# Designing a minibinder for a plasmid stabilization system protein

The target is a plasmid stabilization system protein from Planctomycetota.

Target sequence: MDERPFWFHPDASAEVLVAHDRYGEVTFKLAERFQDELERSRQTITRGPQVWPEYLYGTQRYLLKGFPYFIVYRAVPDRIEIIAVAHERQRPGYWADRTVS

Starting binder: DPNAEAQQILNNMFRDFFRAHRRVEEYRQRVEAAEAGGGGAASEDDVDEVAKLQEMISLYRQAFAVWRKDPQSPEVKELYERARALADQ

Predicted starting complex, target first:
């Protein structure tokens, strides 16, 4: 079982912080739950990155349980590239320019 | 590998940033409990520790902003190491 590291696109890293701060404005506990779910999602994706639904522009997506966010990612042999941590209300594919190497 | 190093620093910054926020919350809850029980104001040690943690959080936020623009910028490492130095005090 091969555990590939998450490699964040710079804008995806910023999206994690924005979500953390938004939930923290409600309560610390909610921000903590978001971070716990993000870590659980990382573990689940690395366990079997190919099984989750195909999405736009050669990516796949994974819905965070209990939050209106999904991880948009692209699995390559040595890493899992995190393209976006996207709120479900954002325009589909707003992150498309992040998939151009 | 500079790309792998940049990703490792980001992961370390996330871990330490979230940990600092948790510690601030723990101190704030301790202060609130003391005030509700009629114990008075927060101790000077608690005030100093929260201030240190908030300075660390500020440095991490600056480091994240730089990382977003240039993950390999030497300023990222400088800001991160400054926050780590505060944690060791």
């Amino acid at each position: 079982m091969d555990e590939r590291p998450f490699w964040f696109h710079p804008d995806a890293s910023a999206e994690v912080l924005v979500a953390h701060d938004r939930y923290g404005e409600v309560t610390f506990k909610l921000a903590e739950r978001f971070q716990d779910e993000l870590e659980r999602s990382r573990q689940t994706i690395t366990r079997g990155p190919q099984v989750w639904p195909e999405y736009l522009y050669g990516t796949q997506r994974y819905l965070l349980k209990g939050f209106p966010y999904f991880i948009v990612y692209r699995a390559v042999p040595d890493r899992i590239e995190i393209i976006a941590v996207a709120h479900e209300r954002q325009r589909p594919g707003y992150w498309a320019d992040r998939t151009v190497s | 590998d500079p790309n792998a190093e940049a990703q490792q620093i980001l992961n370390n910054m996330f871990r330490d940033f979230f940990r600092a926020h948790r510690r601030v919350e723990e101190y704030r809850q301790r202060v609130e409990a003391a005030e509700a029980g009629g114990g008075g104001a927060a101790s000077e040690d608690d005030v100093d520790e929260v201030a240190k943690l908030q300075e660390m959080i500020s440095l991490y936020r600056q480091a994240f902003a730089v990382w977003r623009k240039d993950p390999q910028s030497p300023e990222v490492k400088e800001l991160y190491e400054r926050a780590r130095a505060l944690a060791d005090q």

All structures and outcomes here are computed predictions, untested by experiment.

## Contacts along the two binder helices

Binder Gln7 touches target Trp7 and hydrogen-bonds to the Phe8 backbone, while binder Arg22 meets target Phe28 and forms a salt bridge with Glu32. What do p.Gln7Glu and p.Arg22Pro do?

The candidate ranks far worse than the starting design, the current lead. No reliable complex emerges; proline probably distorts helix 1 as well as removing the charge.

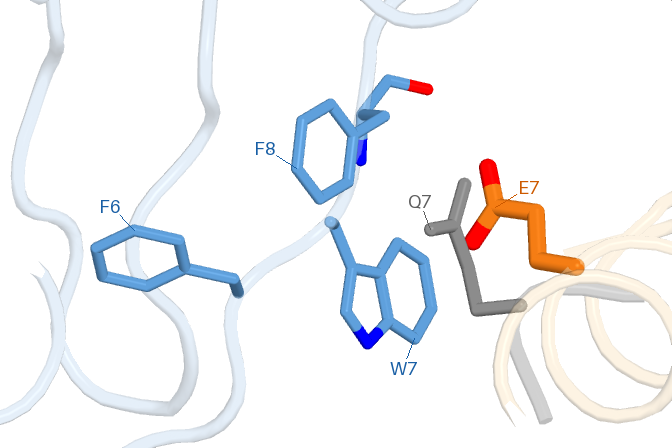
p.Gln7Glu overlaid on the earlier pose, with the old side chain gray, the new orange, and target Phe6, Trp7 and Phe8 blue. Throughout, dashed lines are the polar contacts of just the one model drawn; the discussion ignores those that don't recur across predictions.

Binder Asn3 touches target Trp7, Arg61 pairs with target Asp21, and Trp67 covers target Pro10 and Ser13. What follows from p.Asn3Leu, p.Arg61Gln and p.Trp67Phe?

The ranking is essentially unchanged, and the lead stays. Leu3 and Phe67 still touch target Trp7 and Pro10, respectively. The lost salt bridge appears dispensable here.

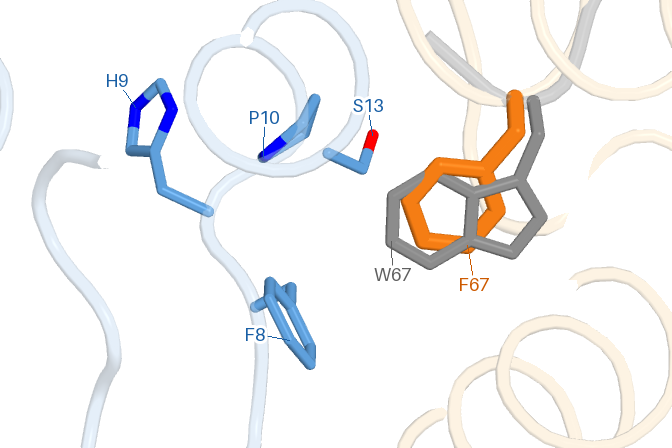
p.Trp67Phe beside target Pro10 and Ser13.

Binder Phe18 rests against target His20 and Gln35, and Phe64 against target Leu17. How do p.Phe18Ile and p.Phe64His fare?

The candidate is predicted to bind much more weakly. His64 gains a hydrogen bond to target Ser13, but Ile18 loses target His20. The polar contact seemingly cannot replace phenylalanine packing.

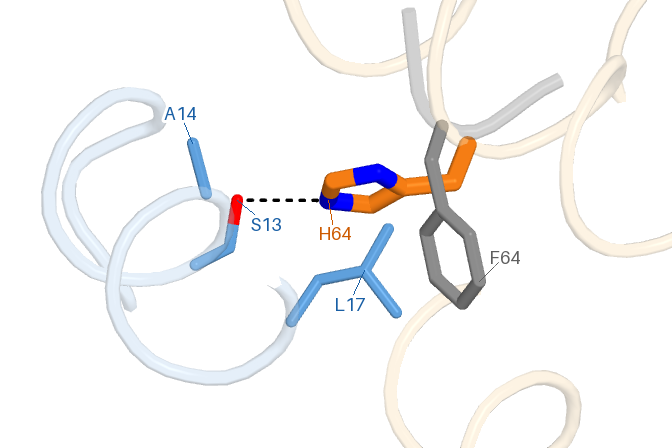
p.Phe64His with target Ser13, Ala14 and Leu17.

Binder Arg22 pairs with target Glu32, while Arg68 pairs with target Asp11 and lies against Pro10 and Ala14. What about p.Arg22Gln with p.Arg68Ala?

This ranks far worse, and the binder cannot be placed confidently. Removing both positive partners of those acidic residues is a plausible cause.

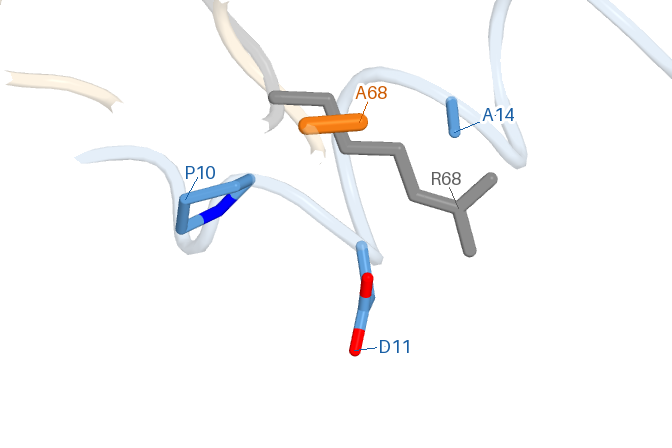
p.Arg68Ala near target Pro10, Asp11 and Ala14.

Binder Phe14 sits against target Ser13, Val16 and Leu17, sharing Leu17 with binder Phe64. How do p.Phe14Gln and p.Phe64Val compare with the lead?

Predicted binding is much weaker. Gln14 hydrogen-bonds to target Arg42 instead, Val64 retains target Leu17, and binder Leu10 loses its packing. The hydrophobic center probably becomes underfilled.

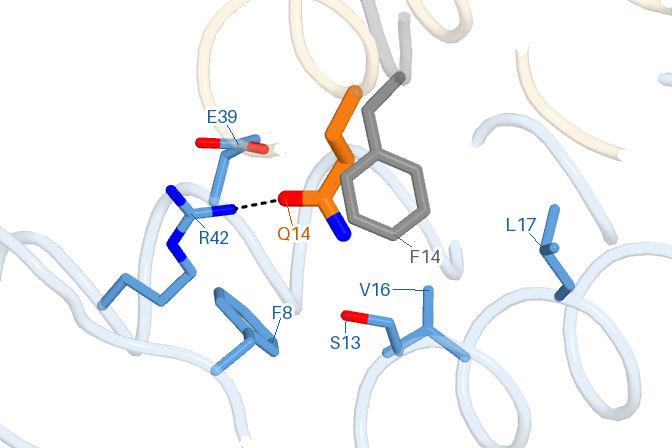
p.Phe14Gln with target Ser13, Val16, Leu17 and Arg42.

Suppose p.Phe14Val and p.Trp67Leu replace two binder rings that both touch target Ser13. What happens?

The candidate ranks far worse, with no dependable binding geometry. Both replacements are hydrophobic, suggesting that size and shape also matter.

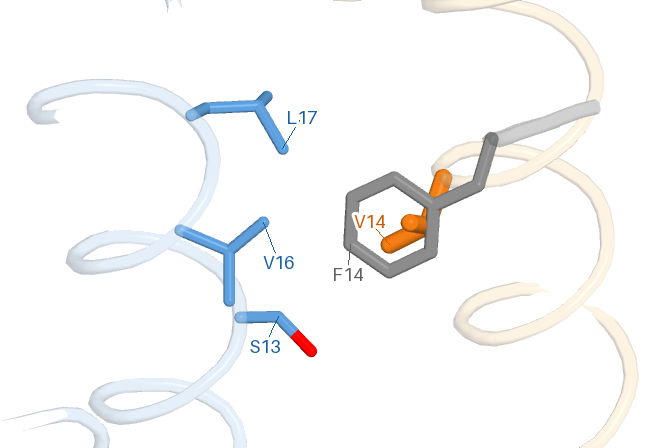
p.Phe14Val facing target Ser13, Val16 and Leu17.

## Around target Phe8 and His20

Binder Leu10 contacts target Phe8 and Ser13, Phe17 contacts target Leu17 and His20, and His21 grazes target His20 and Phe28. What do p.Leu10Gly, p.Phe17Met and p.His21Phe yield?

The candidate ranks worse. Phe21 settles against target His20, but Gly10 has no lasting contact and Met17 only brushes target Leu17. The losses likely outweigh the gain.

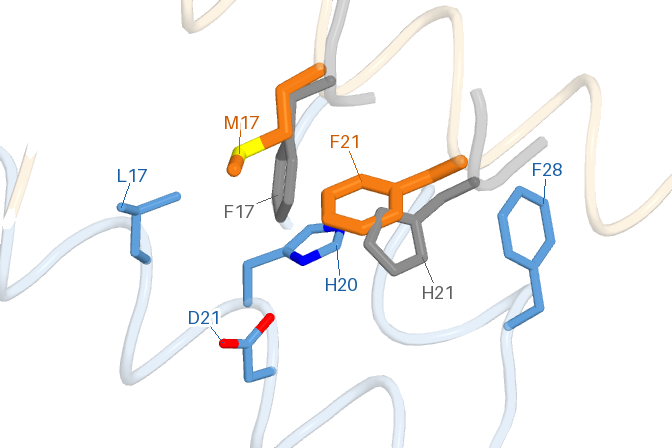
p.His21Phe and p.Phe17Met with target Leu17, His20 and Phe28.

Starting from those same contacts, how do p.Leu10Ser, p.Phe17Trp and p.His21Tyr perform?

Binding is predicted to be much weaker. Trp17 preserves its position's contacts and Tyr21 reaches target His20, Phe28 and Ala31, but Ser10 loses target Phe8. Losing leucine or accommodating tryptophan may be costly; the candidate cannot separate these.

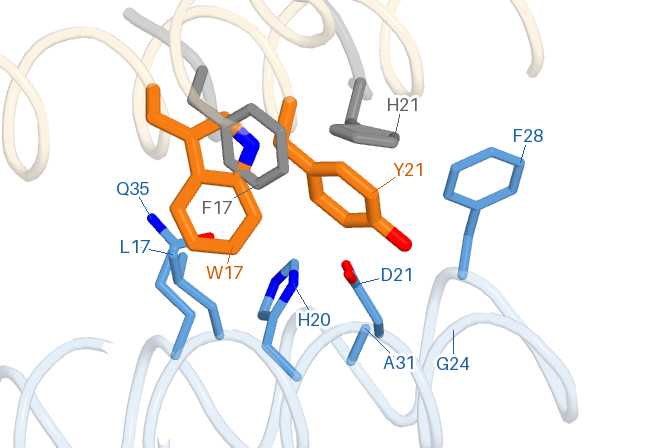
p.His21Tyr and p.Phe17Trp with target Leu17, His20, Phe28 and Ala31.

## The target strand and neighboring helices

Binder Gln7 bonds to the target strand, Arg22 pairs with target Glu32, and Trp67 covers target Pro10. What results from p.Gln7Trp, p.Arg22Asn and p.Trp67Ile?

The candidate ranks far worse, and its placement is uncertain. It may have lost polar anchors at both ends of the interface.

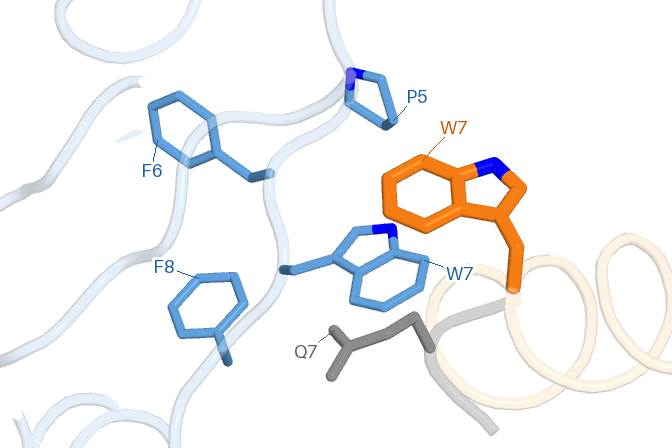
p.Gln7Trp overlaid on the earlier pose beside target Phe6, Trp7 and Phe8.

Binder Asn3 meets target Trp7, while binder Leu10 and Trp67 both touch target Ser13. How do p.Asn3Thr, p.Leu10Met and p.Trp67Leu rank?

They rank far worse. Thr3 disengages, and although Met10 keeps target Phe8 and Leu67 keeps target Pro10, neither holds Ser13. Several packing losses probably add up.

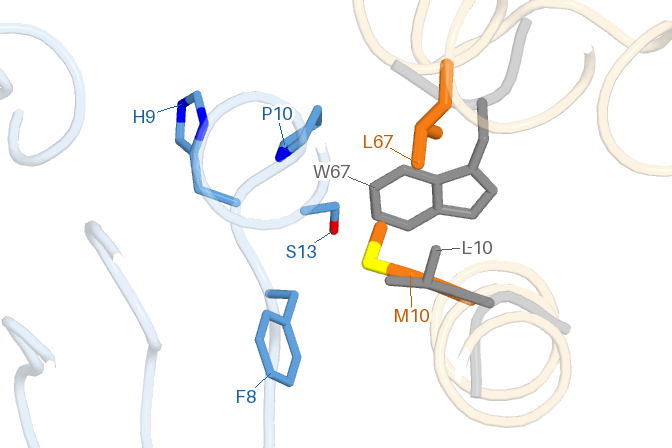
p.Trp67Leu and p.Leu10Met around target Phe8, Pro10 and Ser13.

Target Trp7 contacts binder Asn3 and, marginally, Ala4. What is the effect of p.Asn3Trp and p.Ala4Ser?

The candidate is predicted to bind more weakly. Neither new residue maintains target contact, so the extra bulk apparently finds no surface to rest on.

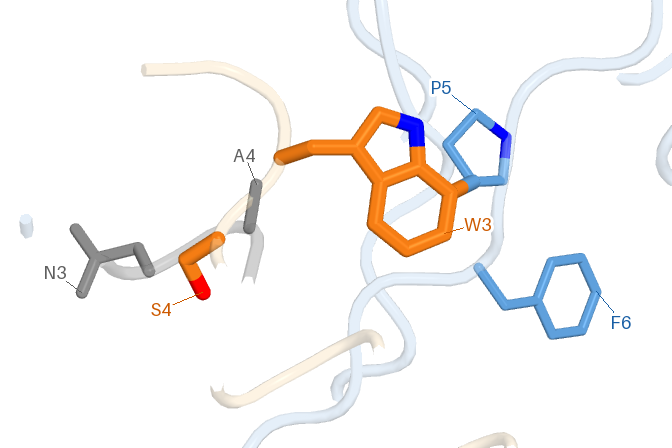
p.Asn3Trp and p.Ala4Ser near target Pro5 and Phe6, with the old binder overlaid on the new pose.

Binder Gln7 bonds to the target Phe8 backbone, Arg22 pairs with target Glu32, and Glu25 touches target Phe28. What comes of p.Gln7Val, p.Arg22Glu and p.Glu25Tyr?

The ranking is far worse, without a trustworthy complex. Valine's side chain cannot hydrogen-bond, and Glu22 would likely repel target Glu32.

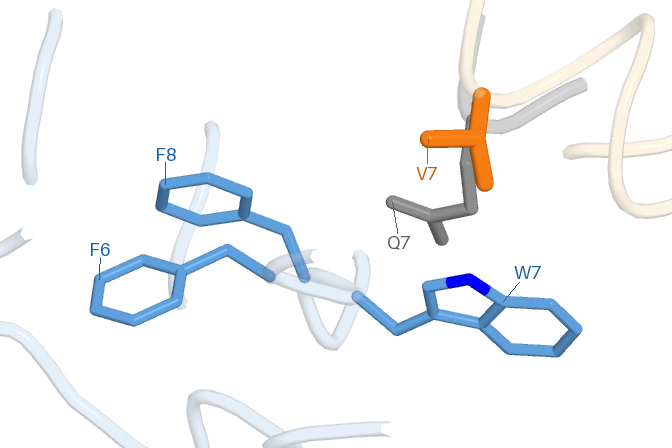
p.Gln7Val overlaid on the earlier pose near target Trp7 and Phe8.

Binder Phe17 and Phe64 share target Leu17, and binder Trp67 covers target Pro10 and Ser13. What about p.Phe17Met, p.Phe64Tyr and p.Trp67Tyr?

Much weaker binding is predicted. There are no reliable contacts to explain it, though burying new hydroxyl groups could be unfavorable.

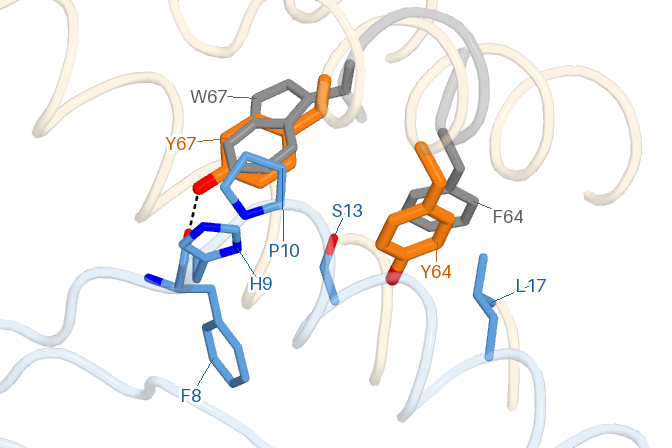
p.Trp67Tyr and p.Phe64Tyr with target Pro10, Ser13 and Leu17.

Binder Arg22, Phe64 and Trp67 engage target Glu32, Leu17 and Pro10, respectively. Where do p.Arg22Asn, p.Phe64Met and p.Trp67Ile leave the design?

It ranks far worse. Asn22 hydrogen-bonds to target Gln35 but forms no salt bridge, Met64 retains target Leu17, and Ile67 loses target Ser13. Lost charge and reduced packing may both contribute.

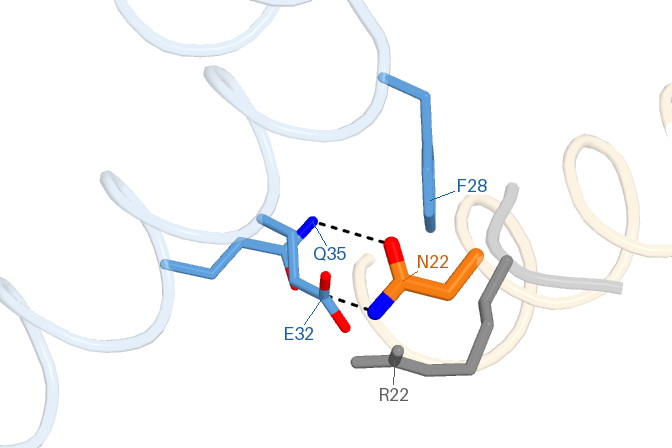
p.Arg22Asn beside target Phe28, Glu32 and Gln35.

## Around target Phe28

Binder Glu25 lies against target Phe28, while binder Gln54 has no persistent target contact. What do p.Glu25Met and p.Gln54Glu do?

The candidate is predicted to bind more tightly and becomes the current lead, carrying both mutations forward. Met25 keeps target Phe28, and Glu54 remains unengaged. Binder Ala4 gains target Trp7, binder Asn11 bonds to the target Phe6 backbone, and binder Phe18 reaches target Leu38, although binder Arg22 leaves Phe28. An uncharged side chain may suit that ring better, but neither mutation is tested alone.

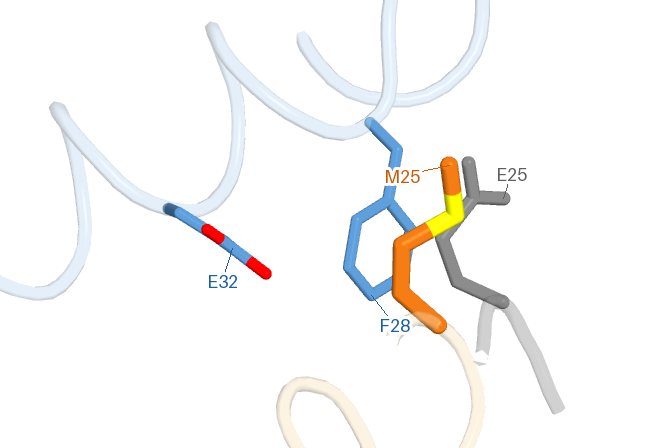
p.Glu25Met with target Phe28 and Glu32.

In this lead, binder Asn3 touches target Trp7, Met25 touches target Phe28, and His21 contacts target His20 and Phe28 while hydrogen-bonding to Gln35. How do p.Asn3Glu, p.His21Tyr and p.Met25His fare?

The candidate ranks better, and all three mutations enter the current lead. Glu3 and His25 keep their predecessors' partners. Tyr21 gives up the hydrogen bond but spans target His20, Phe28 and Ala31. Its broader packing may help, although it did not rescue the earlier candidate containing Ser10 and Trp17.

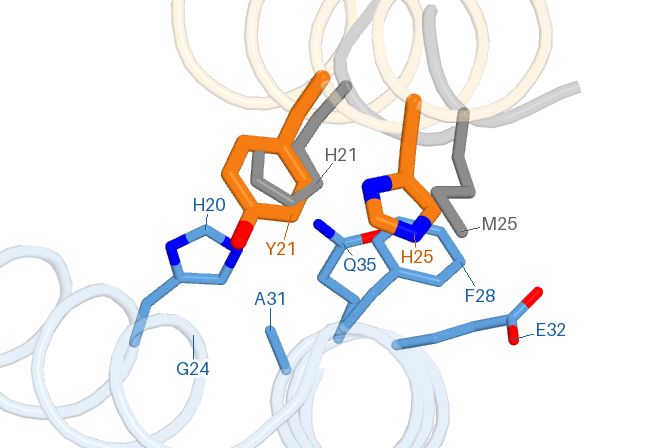
p.His21Tyr and p.Met25His against target His20, Phe28 and Ala31.

## Across the target's helical face

Binder Tyr21 spans that patch, Arg68 engages target Pro10, Asp11 and Ala14, and binder loop residue Pro71 skims target Pro10. What follows from p.Tyr21Ala, p.Arg68Pro and p.Pro71Arg?

Predicted binding is much weaker. Arg71 rests on target Pro10, but Ala21 and Pro68 scarcely reach the target. Lost ring packing, the missing salt bridge and proline in helix 2 could each contribute.

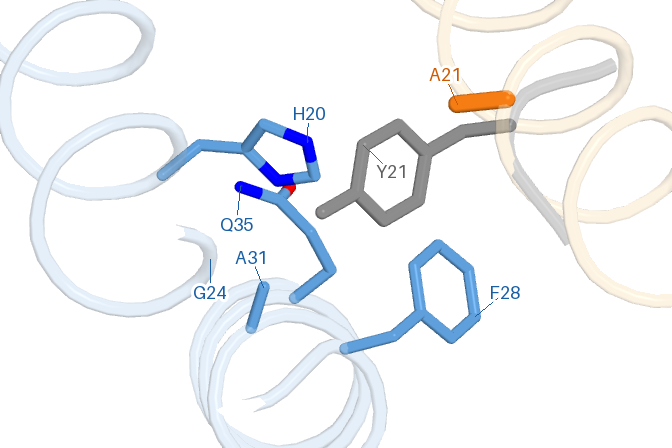
p.Tyr21Ala opposite target His20, Phe28 and Ala31.

Binder Leu10 contacts target Phe8 and Ser13, Phe17 contacts target Leu17 and His20, and Arg22 now pairs with target Glu32 and Asp36. What do p.Leu10Arg, p.Phe17Tyr and p.Arg22His yield?

The candidate ranks far worse. Arg10 merely grazes target Trp7, Tyr17 trades target His20 for a hydrogen bond to target Asp21, and His22 forms neither salt bridge. Placing charge at a nonpolar site while removing it beside the acids probably hurts.

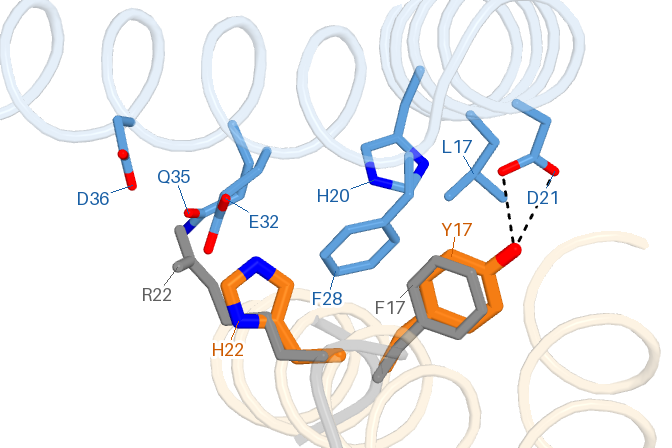
p.Arg22His and p.Phe17Tyr with target Leu17, Asp21, Glu32 and Asp36.

## The whole interface

The best design overall ranks better than the start and has a confidently predicted interface. It carries p.Asn3Glu, p.His21Tyr, p.Glu25His and p.Gln54Glu.

Final binder: DPEAEAQQILNNMFRDFFRAYRRVHEYRQRVEAAEAGGGGAASEDDVDEVAKLEEMISLYRQAFAVWRKDPQSPEVKELYERARALADQ

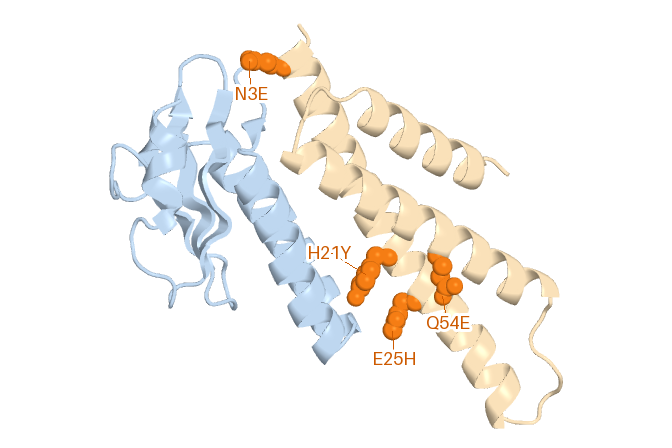
The final complex, with the target pale blue, the binder pale orange and side chains that differ from the start as orange spheres.

Because mutations always come in groups, individual preferences are inferred. The predictions favor a bulky hydrophobic center: binder Leu10, Phe14, Phe17, Phe18 and Phe64 over target Phe8, Ser13, Val16, Leu17, His20 and Leu38. Beside it, they favor tryptophan or perhaps phenylalanine at binder position 67 against target Pro10, and binder Tyr21 with a neutral residue at 25 against target Phe28.

The favored polar contacts are hydrogen bonds from binder Gln7 and Asn11 to the target strand's backbone, and salt bridges from binder Arg22 to target Glu32 and Asp36 and from binder Arg68 to target Asp11. Binder positions 3 and 61 appear to allow some variation.

The predictions argue against shrinking the central side chains or making them polar, replacing Arg22 or Arg68, using an aliphatic residue at 67, and putting proline in either contact helix.